User: The target is a cytosolic fatty-acid binding proteins domain-containing protein from the DPANN group.

Target sequence: MIYIIDSYAWVEYFLGSKKGEILKKLFLDSQNRFLTVECCLAEIKGWTLKNNQNFDEILKIIRANSTIMKIEEKDWISAAEHRFTQRKTQSDFGLIDAVLLTKQQALQCLIISRDKHFRGLKNVVFMG

Starting antibody Fv: VH: EVTLKESGPALVKPTQTLTLTCTFSGFGHSKRDIEIGWIRQPPGKALEWLANILRFNVKLYNPSLKNRLTISKDTSKNQVVLTMTNMDPVDTATYYCARLDHNFPDVWGQGTMVTVSS VL: DIQMTQSPSSLSASVGDRVTITCLASEDIDDGLAWYQQKPGKAPKLLIYAADDLQSGVPSRFSGSGSGTDYTLTISSLQPEDFATYYCQQVEYFPLTFGGGTKVEIK

Co-folded model of the target and the binder:
Amino acid sequence: MIYIIDSYAWVEYFLGSKKGEILKKLFLDSQNRFLTVECCLAEIKGWTLKNNQNFDEILKIIRANSTIMKIEEKDWISAAEHRFTQRKTQSDFGLIDAVLLTKQQALQCLIISRDKHFRGLKNVVFMG
Amino acid sequence: EVTLKESGPALVKPTQTLTLTCTFSGFGHSKRDIEIGWIRQPPGKALEWLANILRFNVKLYNPSLKNRLTISKDTSKNQVVLTMTNMDPVDTATYYCARLDHNFPDVWGQGTMVTVSS
Amino acid sequence: DIQMTQSPSSLSASVGDRVTITCLASEDIDDGLAWYQQKPGKAPKLLIYAADDLQSGVPSRFSGSGSGTDYTLTISSLQPEDFATYYCQQVEYFPLTFGGGTKVEIK
Repeated sequence: MIYIIDSYAWVEYFLGSKKGEILKKLFLDSQNRFLTVECCLAEIKGWTLKNNQNFDEILKIIRANSTIMKIEEKDWISAAEHRFTQRKTQSDFGLIDAVLLTKQQALQCLIISRDKHFRGLKNVVFMG
Repeated sequence: EVTLKESGPALVKPTQTLTLTCTFSGFGHSKRDIEIGWIRQPPGKALEWLANILRFNVKLYNPSLKNRLTISKDTSKNQVVLTMTNMDPVDTATYYCARLDHNFPDVWGQGTMVTVSS
Repeated sequence: DIQMTQSPSSLSASVGDRVTITCLASEDIDDGLAWYQQKPGKAPKLLIYAADDLQSGVPSRFSGSGSGTDYTLTISSLQPEDFATYYCQQVEYFPLTFGGGTKVEIK
């Protein structure tokens, strides 16, 4: 299975929370592959600054367990369409969330997230 | 079976720095992944969380202690060390270390009583 | 910060009684709650984690329930060894916080 890990899912994993256990278990299965969208690195850096953590050490873990995926111009354009569709039922659905959905659909993969905007969507492993 | 033991001075003077050591054993192959928290309890009072050190060297501190705390882990010595600066008589308490499982203290040391006398 | 309000602060009960202790969180803590037992001069012992999961080796007369902000520890039939102080703790949000404790005394 291929999974996109969002920044909130990473934070739960680093905090060792019960919600993060599902990601820890998925890492143990060598058949799984993991992706991190590059904008999530900025969000995780922000978390490390706020919480006085060592980002270089955190980044080593992210790179060891996932592949960093670029966001290209076409992905941003497609995300606008997905965001428009999702805002019909979720008026505060963000553009970054839409990028994740765009990549998930393009790659036919799963998203691991704690973000409530992904709750109940298809092909989402919700950390509840 | 994991066991933990706190060690450090029973008596410190006001303004001195307290250094406590948590020595752990019984974890087998996973000592780099052991997660430890520190909790204190003043005599006759409730428990107060101080700090956690998690795997990947993630460190979390109680902000009410105004950056007086430093936590570190030395897996080669099976130790976690807590340092608390500028001790005051209100810091008199029993200090516990505990193994964390998903941030829950599930195995506790016996505790060490620290008295701060003026 | 999440404040944990525990009630009652103390209670008296007889062996065999059903005892309930409540813990109210100031915000939704999404089942990130534990219950501890502490006897005089001893370290706390984990009873319940994640609101309703029984720790290994803990007797089945202990149970946890609740969700959101309201959580309960129940002892279905109080035994002589259960006279102790009980604490709740939330682990969902930084800083981690404990309740004030409930002392269970023999009637």

Model: Every structure and binding outcome here comes from a prediction of the interface, not from measurement.

User: Numbering each chain sequentially, with H: for heavy, L: for light and no prefix for the target, what does H:F56->D do?

Model: Predicted affinity decreases sharply. In the starting design, our reference, this CDR-H2 phenylalanine rests against Y13, F14 and I61 on the target's helices. With aspartate, no reliable binding pose emerges. A short, charged side chain is probably a poor replacement for a ring covering a hydrophobic patch.

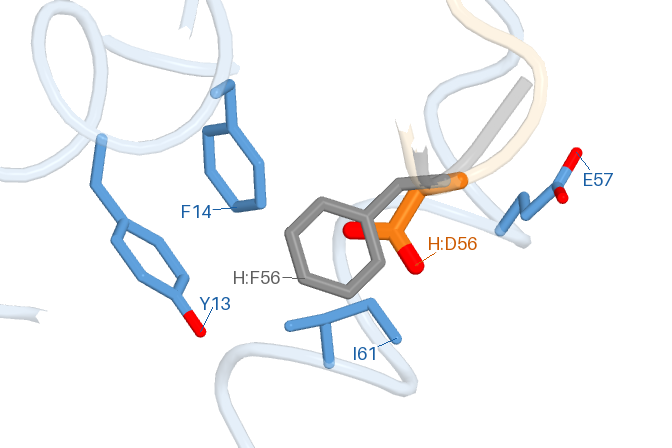
H:F56->D overlaid on the reference pose near Y13, F14, E57 and I61, with the old side chain gray, the new one orange and target residues blue. Dashes in these pictures mark polar contacts in a single prediction; only those that persist from model to model count as bonds in the text.

User: What about H:R32->S, H:P105->G and L:D53->K together?

Model: Predicted affinity is essentially unchanged, so the reference stays. Neither heavy-chain position holds a steady target contact before or after. L:D53 in CDR-L2 forms a salt bridge with K18, which the lysine gives up without finding another partner. That bridge appears dispensable in this combination.

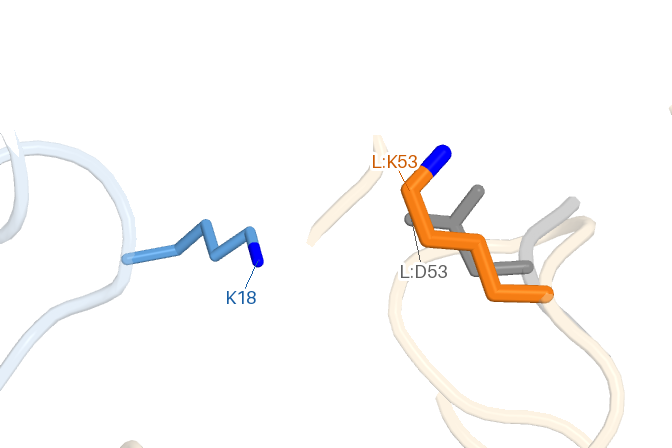
L:D53->K beside target K18.

User: How does L:D30->I fare?

Model: It is expected to reduce affinity greatly. L:D30 in CDR-L1 pairs with the positive charge of K19. Isoleucine cannot make that salt bridge, and the mutant has no dependable pose, suggesting that this charge pair matters more than the one with K18.

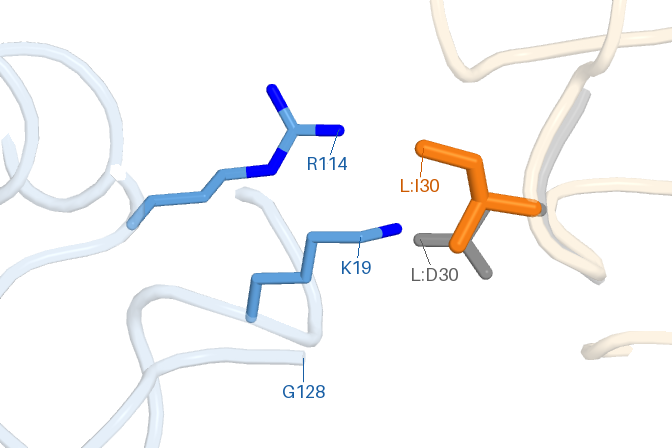
L:D30->I with target K19, R114 and G128.

User: And H:R55->K, H:F56->W and H:K59->R?

Model: The calculation strongly disfavors them. In the reference CDR-H2, H:R55 hydrogen-bonds to the Y13 backbone and lies against Y13 and K24, H:F56 covers the hydrophobic patch, and the H:K59 backbone bonds to Q53. Each substitution keeps its chemical class, yet the antibody cannot be placed with confidence. Shape may matter here, though no single substitution can be blamed.

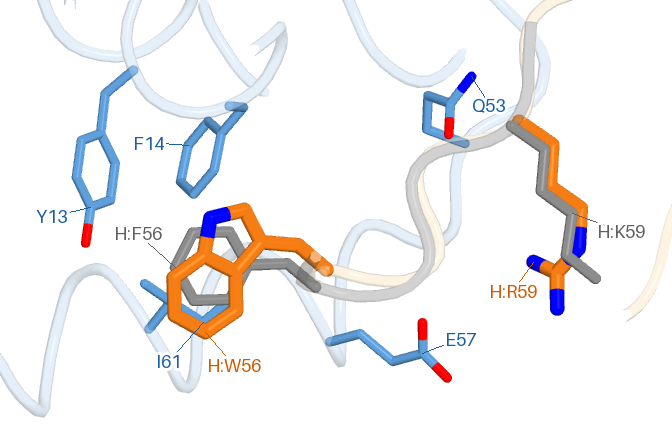
H:F56->W and H:K59->R with target Y13, F14, Q53, E57 and I61.

User: What happens with H:R55->W, H:F56->P and L:D30->T?

Model: Predicted affinity falls steeply, and the pose is too uncertain to assign new contacts. The mutant removes both the ring on the hydrophobic patch and the acid facing K19, at positions already sensitive to single substitutions. Proline may also distort CDR-H2, while the tryptophan's share is unknown.

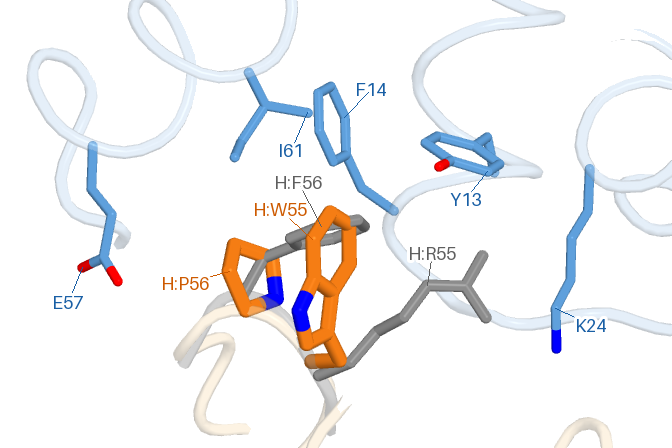
H:R55->W and H:F56->P overlaid on the reference pose near target Y13, F14, K24, E57 and I61.

User: What about L:D30->Y alone?

Model: This is also expected to reduce affinity greatly, with no trustworthy pose. Tyrosine can hydrogen-bond but, like isoleucine and threonine, offers K19 no negative charge. Loss of the salt bridge is the simplest shared explanation.

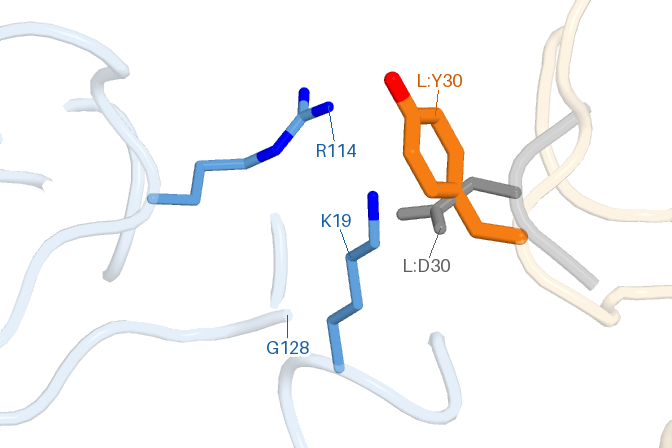
L:D30->Y with target K19, R114 and G128.

User: How do H:L54->V, H:N57->Q and H:L60->I compare with the reference?

Model: Predicted affinity decreases, so the starting design remains the reference. H:V54 and H:I60 still contact L15, as the leucines do. H:Q57 loses the asparagine's faint contact with target Q53 and E57, and H:R55 no longer leans on K24. The beta-branched side chains may fit less well around L15, but these CDR-H2 substitutions are not separated.

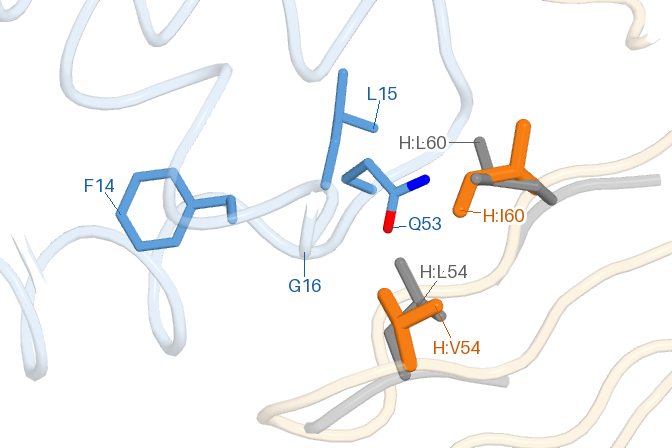
H:L54->V and H:L60->I with target F14, L15, G16 and Q53.

User: What does L:G32->D do?

Model: It is expected to enhance affinity, and this mutant becomes the reference. The CDR-L1 glycine has no stable target contact, whereas aspartate forms a salt bridge with K19, a lysine also engaged by L:D30 and L:E92. Adding negative charge there plausibly explains the gain. H:R55 again loses its packing against K24, so that contact seems unnecessary.

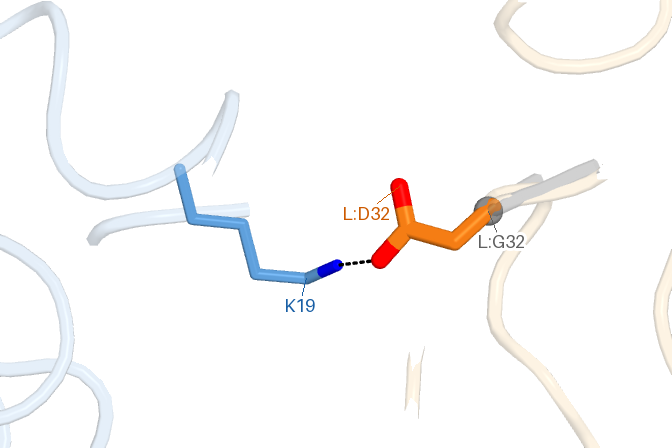
L:G32->D beside target K19.

User: And H:H102->T on that reference?

Model: Predicted affinity increases, and the substitution is carried forward. The CDR-H3 histidine sits against S17 and K18 and hydrogen-bonds to E21. Threonine loses that bond but nestles against S17, K18 and E21 alike. It may simply fit better where the target's loop enters a helix.

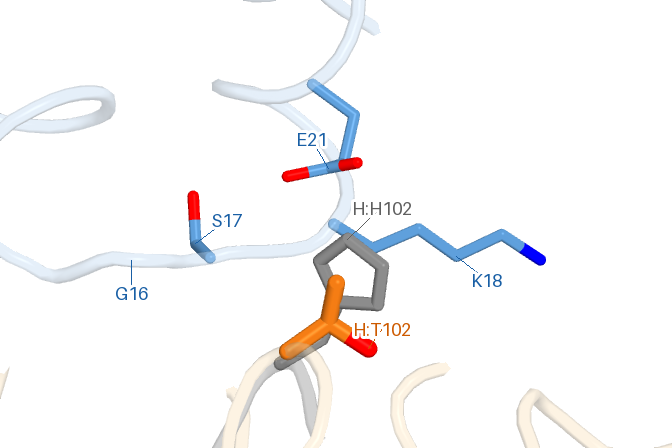
H:H102->T with target G16, S17, K18 and E21.

User: What about H:L54->S, H:T102->M and L:D53->N?

Model: The calculation shows no real preference, so the reference is kept. H:S54 trades packing against L15 for a hydrogen bond to the F14 backbone, H:M102 keeps threonine's partners, and L:N53 loses the K18 salt bridge.

Elsewhere, H:V58 settles against W47 and Q53, and the L:D30 backbone bonds to K18. However, H:N103 loses its bond to the L15 backbone, and packing disappears between L:D30 and K19 and between L:A50 and K18. The gains and losses may cancel.

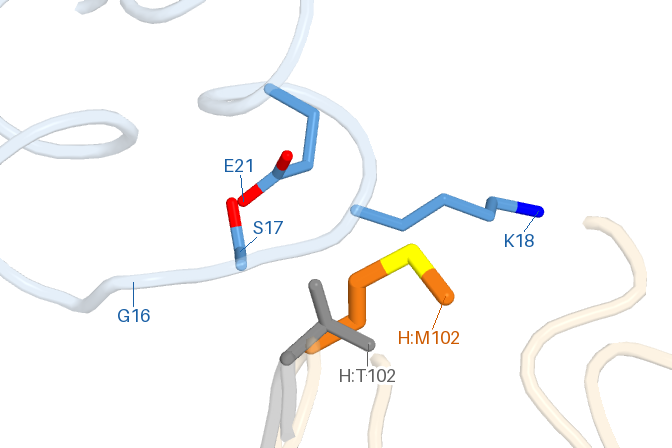
H:T102->M with target G16, S17, K18 and E21.

User: What does H:L60->M do by itself?

Model: Predicted affinity stays about level, and the reference keeps leucine. Methionine lies against L15 just as leucine does, consistent with one hydrophobic side chain standing in for another.

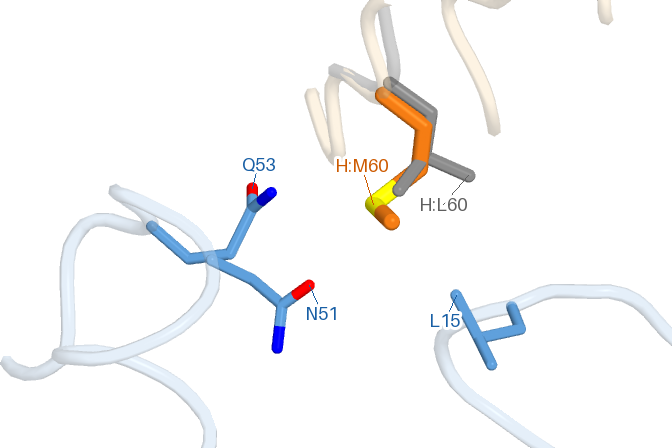
H:L60->M with target L15, N51 and Q53.

User: And H:L60->M combined with L:Y93->E and L:L96->H?

Model: This mutant is favored by the calculation and becomes the reference. H:M60 now reaches N51 as well as L15, and the L:D30 backbone gains a hydrogen bond to K19. Neither CDR-L3 position touches the target steadily, before or after. Since methionine alone is neutral, one or both light-chain substitutions probably contribute indirectly, perhaps through loop shape or overall charge.

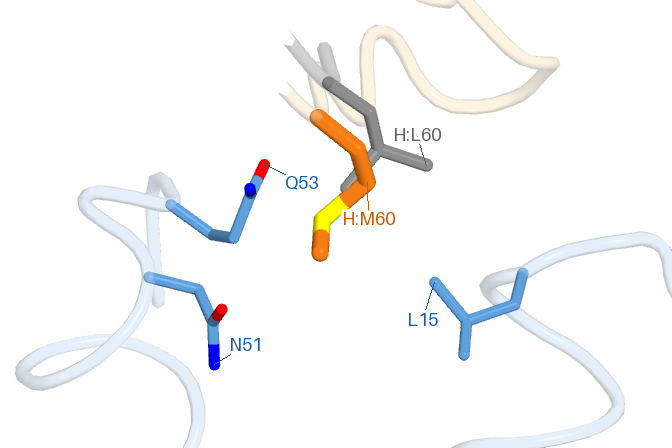
H:L60->M in the combined mutant, with target L15, N51 and Q53.

User: How does H:R55->M fare?

Model: Little change in affinity is predicted, and arginine stays. H:R55 bonds to the Y13 backbone but sits near the like charge of K24, while methionine only grazes Y13. Relief of that repulsion may offset the lost hydrogen bond.

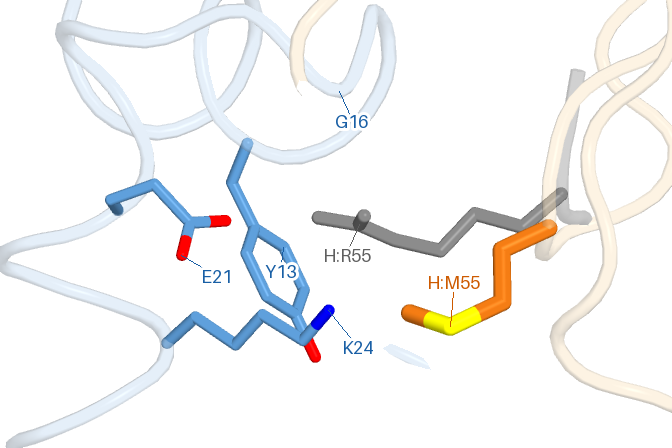
H:R55->M with target Y13, G16, E21 and K24.

User: What about H:R55->H, H:F56->Y and H:V58->Y?

Model: They are strongly disfavored by the calculation, which finds no convincing pose. In the reference, H:V58 lightly brushes F14, L15, W47, Q53 and I58, so tyrosine may be too large there. H:Y56 would bring a hydroxyl to the hydrophobic patch, and H:H55 may not reach the Y13 backbone. Any of these could contribute.

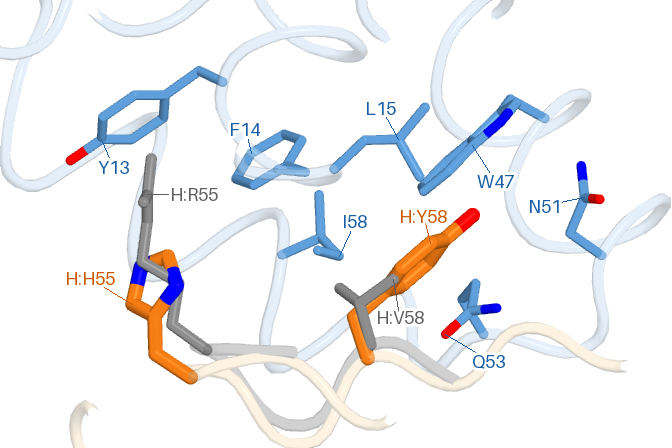
H:V58->Y and H:R55->H overlaid on the reference pose near target Y13, F14, L15, W47, N51, Q53 and I58.

User: What does H:E35->Q do?

Model: Predicted affinity is about the same, leaving the reference in place. Both the acid and the amide at this CDR-H1 position only skim G16. L:D30 loses its backbone bond to K19 and a salt bridge with R114, apparently at little cost.

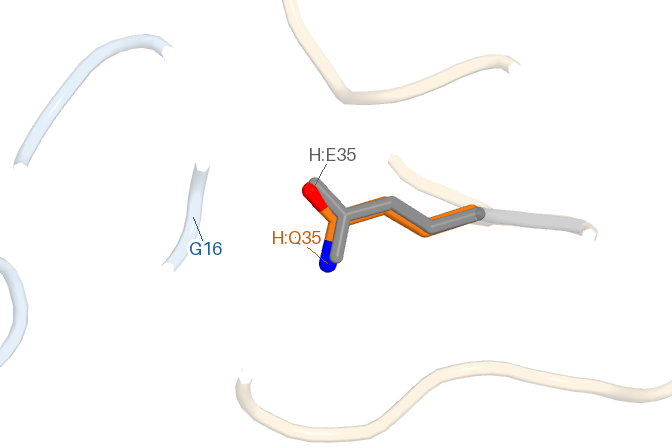
H:E35->Q beside target G16.

User: And H:R55->W, H:M60->L and L:F94->I?

Model: Predicted affinity decreases sharply. H:W55 keeps the bond to the Y13 backbone and lies against Y13, G16 and K24. H:L60 retains L15 but loses N51. In CDR-L3, L:F94 presses against L15, whereas isoleucine leaves it and only brushes N51. Losing that aromatic contact is a plausible cause, although this mutant does not isolate it.

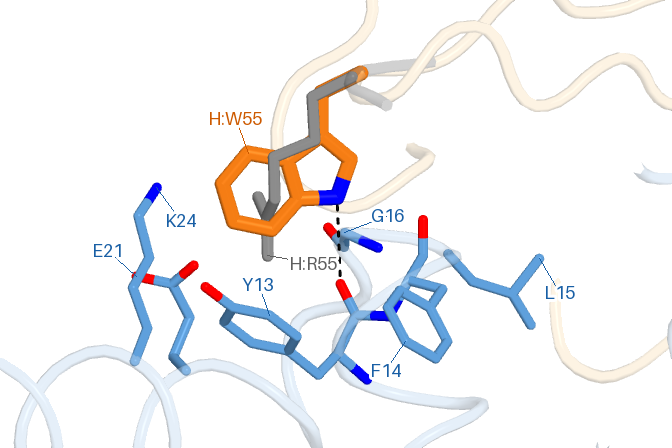
H:R55->W with target Y13, F14, L15, G16, E21 and K24.

User: What happens with H:E35->Q, H:D101->V and L:I29->V?

Model: Together they are expected to enhance affinity, and all enter the reference. H:Q35 lightly touches L15 as well as G16, while the substituted positions in CDR-H3 and CDR-L1 have no lasting target contact before or after. H:R55 gains packing against F14, but L:D30 loses its backbone bond and packing with K19 and its bridge to R114.

These contacts do not clearly explain the gain. Because H:E35->Q alone is neutral, one or both valines probably matter, perhaps by adjusting the loops.

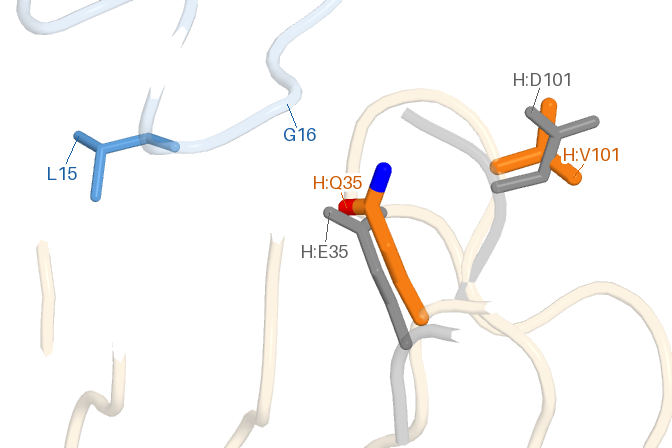
H:E35->Q and H:D101->V with target L15 and G16.

User: Which design is best overall, and what does this target want from a binder?

Model: The best is this latest reference: VH: EVTLKESGPALVKPTQTLTLTCTFSGFGHSKRDIQIGWIRQPPGKALEWLANILRFNVKMYNPSLKNRLTISKDTSKNQVVLTMTNMDPVDTATYYCARLVTNFPDVWGQGTMVTVSS VL: DIQMTQSPSSLSASVGDRVTITCLASEDVDDDLAWYQQKPGKAPKLLIYAADDLQSGVPSRFSGSGSGTDYTLTISSLQPEDFATYYCQQVEEFPHTFGGGTKVEIK

It carries H:E35->Q, H:L60->M, H:D101->V, H:H102->T, L:I29->V, L:G32->D, L:Y93->E and L:L96->H. Its predicted affinity is far above the starting design's, and its interface is modelled with confidence.

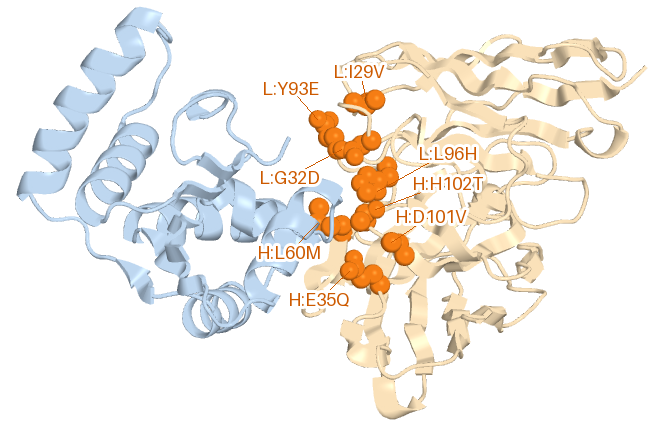
The whole final complex, with the target pale blue, the binder pale orange and side chains that differ from the start as orange spheres.

The predictions favor hydrophobic cover for the target's Y13 to L15 stretch. Phenylalanine at H:F56 suits Y13, F14 and I61, while H:L54, H:M60 and the aromatic L:F94 surround L15. They also favor acids facing the neighboring basic residues: L:D30 pairs with K19, L:D32 with K18 and K19, and L:E92 with K19 and R114.

In CDR-H3, H:T102 is preferred over histidine against S17, K18 and E21, and H:N103 bonds to the L15 backbone. H:R55 bonds to the Y13 backbone and, in the final model, pairs with E21, although methionine is tolerated there in an earlier reference. L:D53 also appears replaceable.

The predictions argue most directly against putting an acid at H:F56 or removing the one at L:D30. Less certainly, because the evidence comes from combined substitutions, they disfavor larger rings or proline at H:F56, bulky aromatics at H:R55 or H:V58, and loss of the ring at L:F94.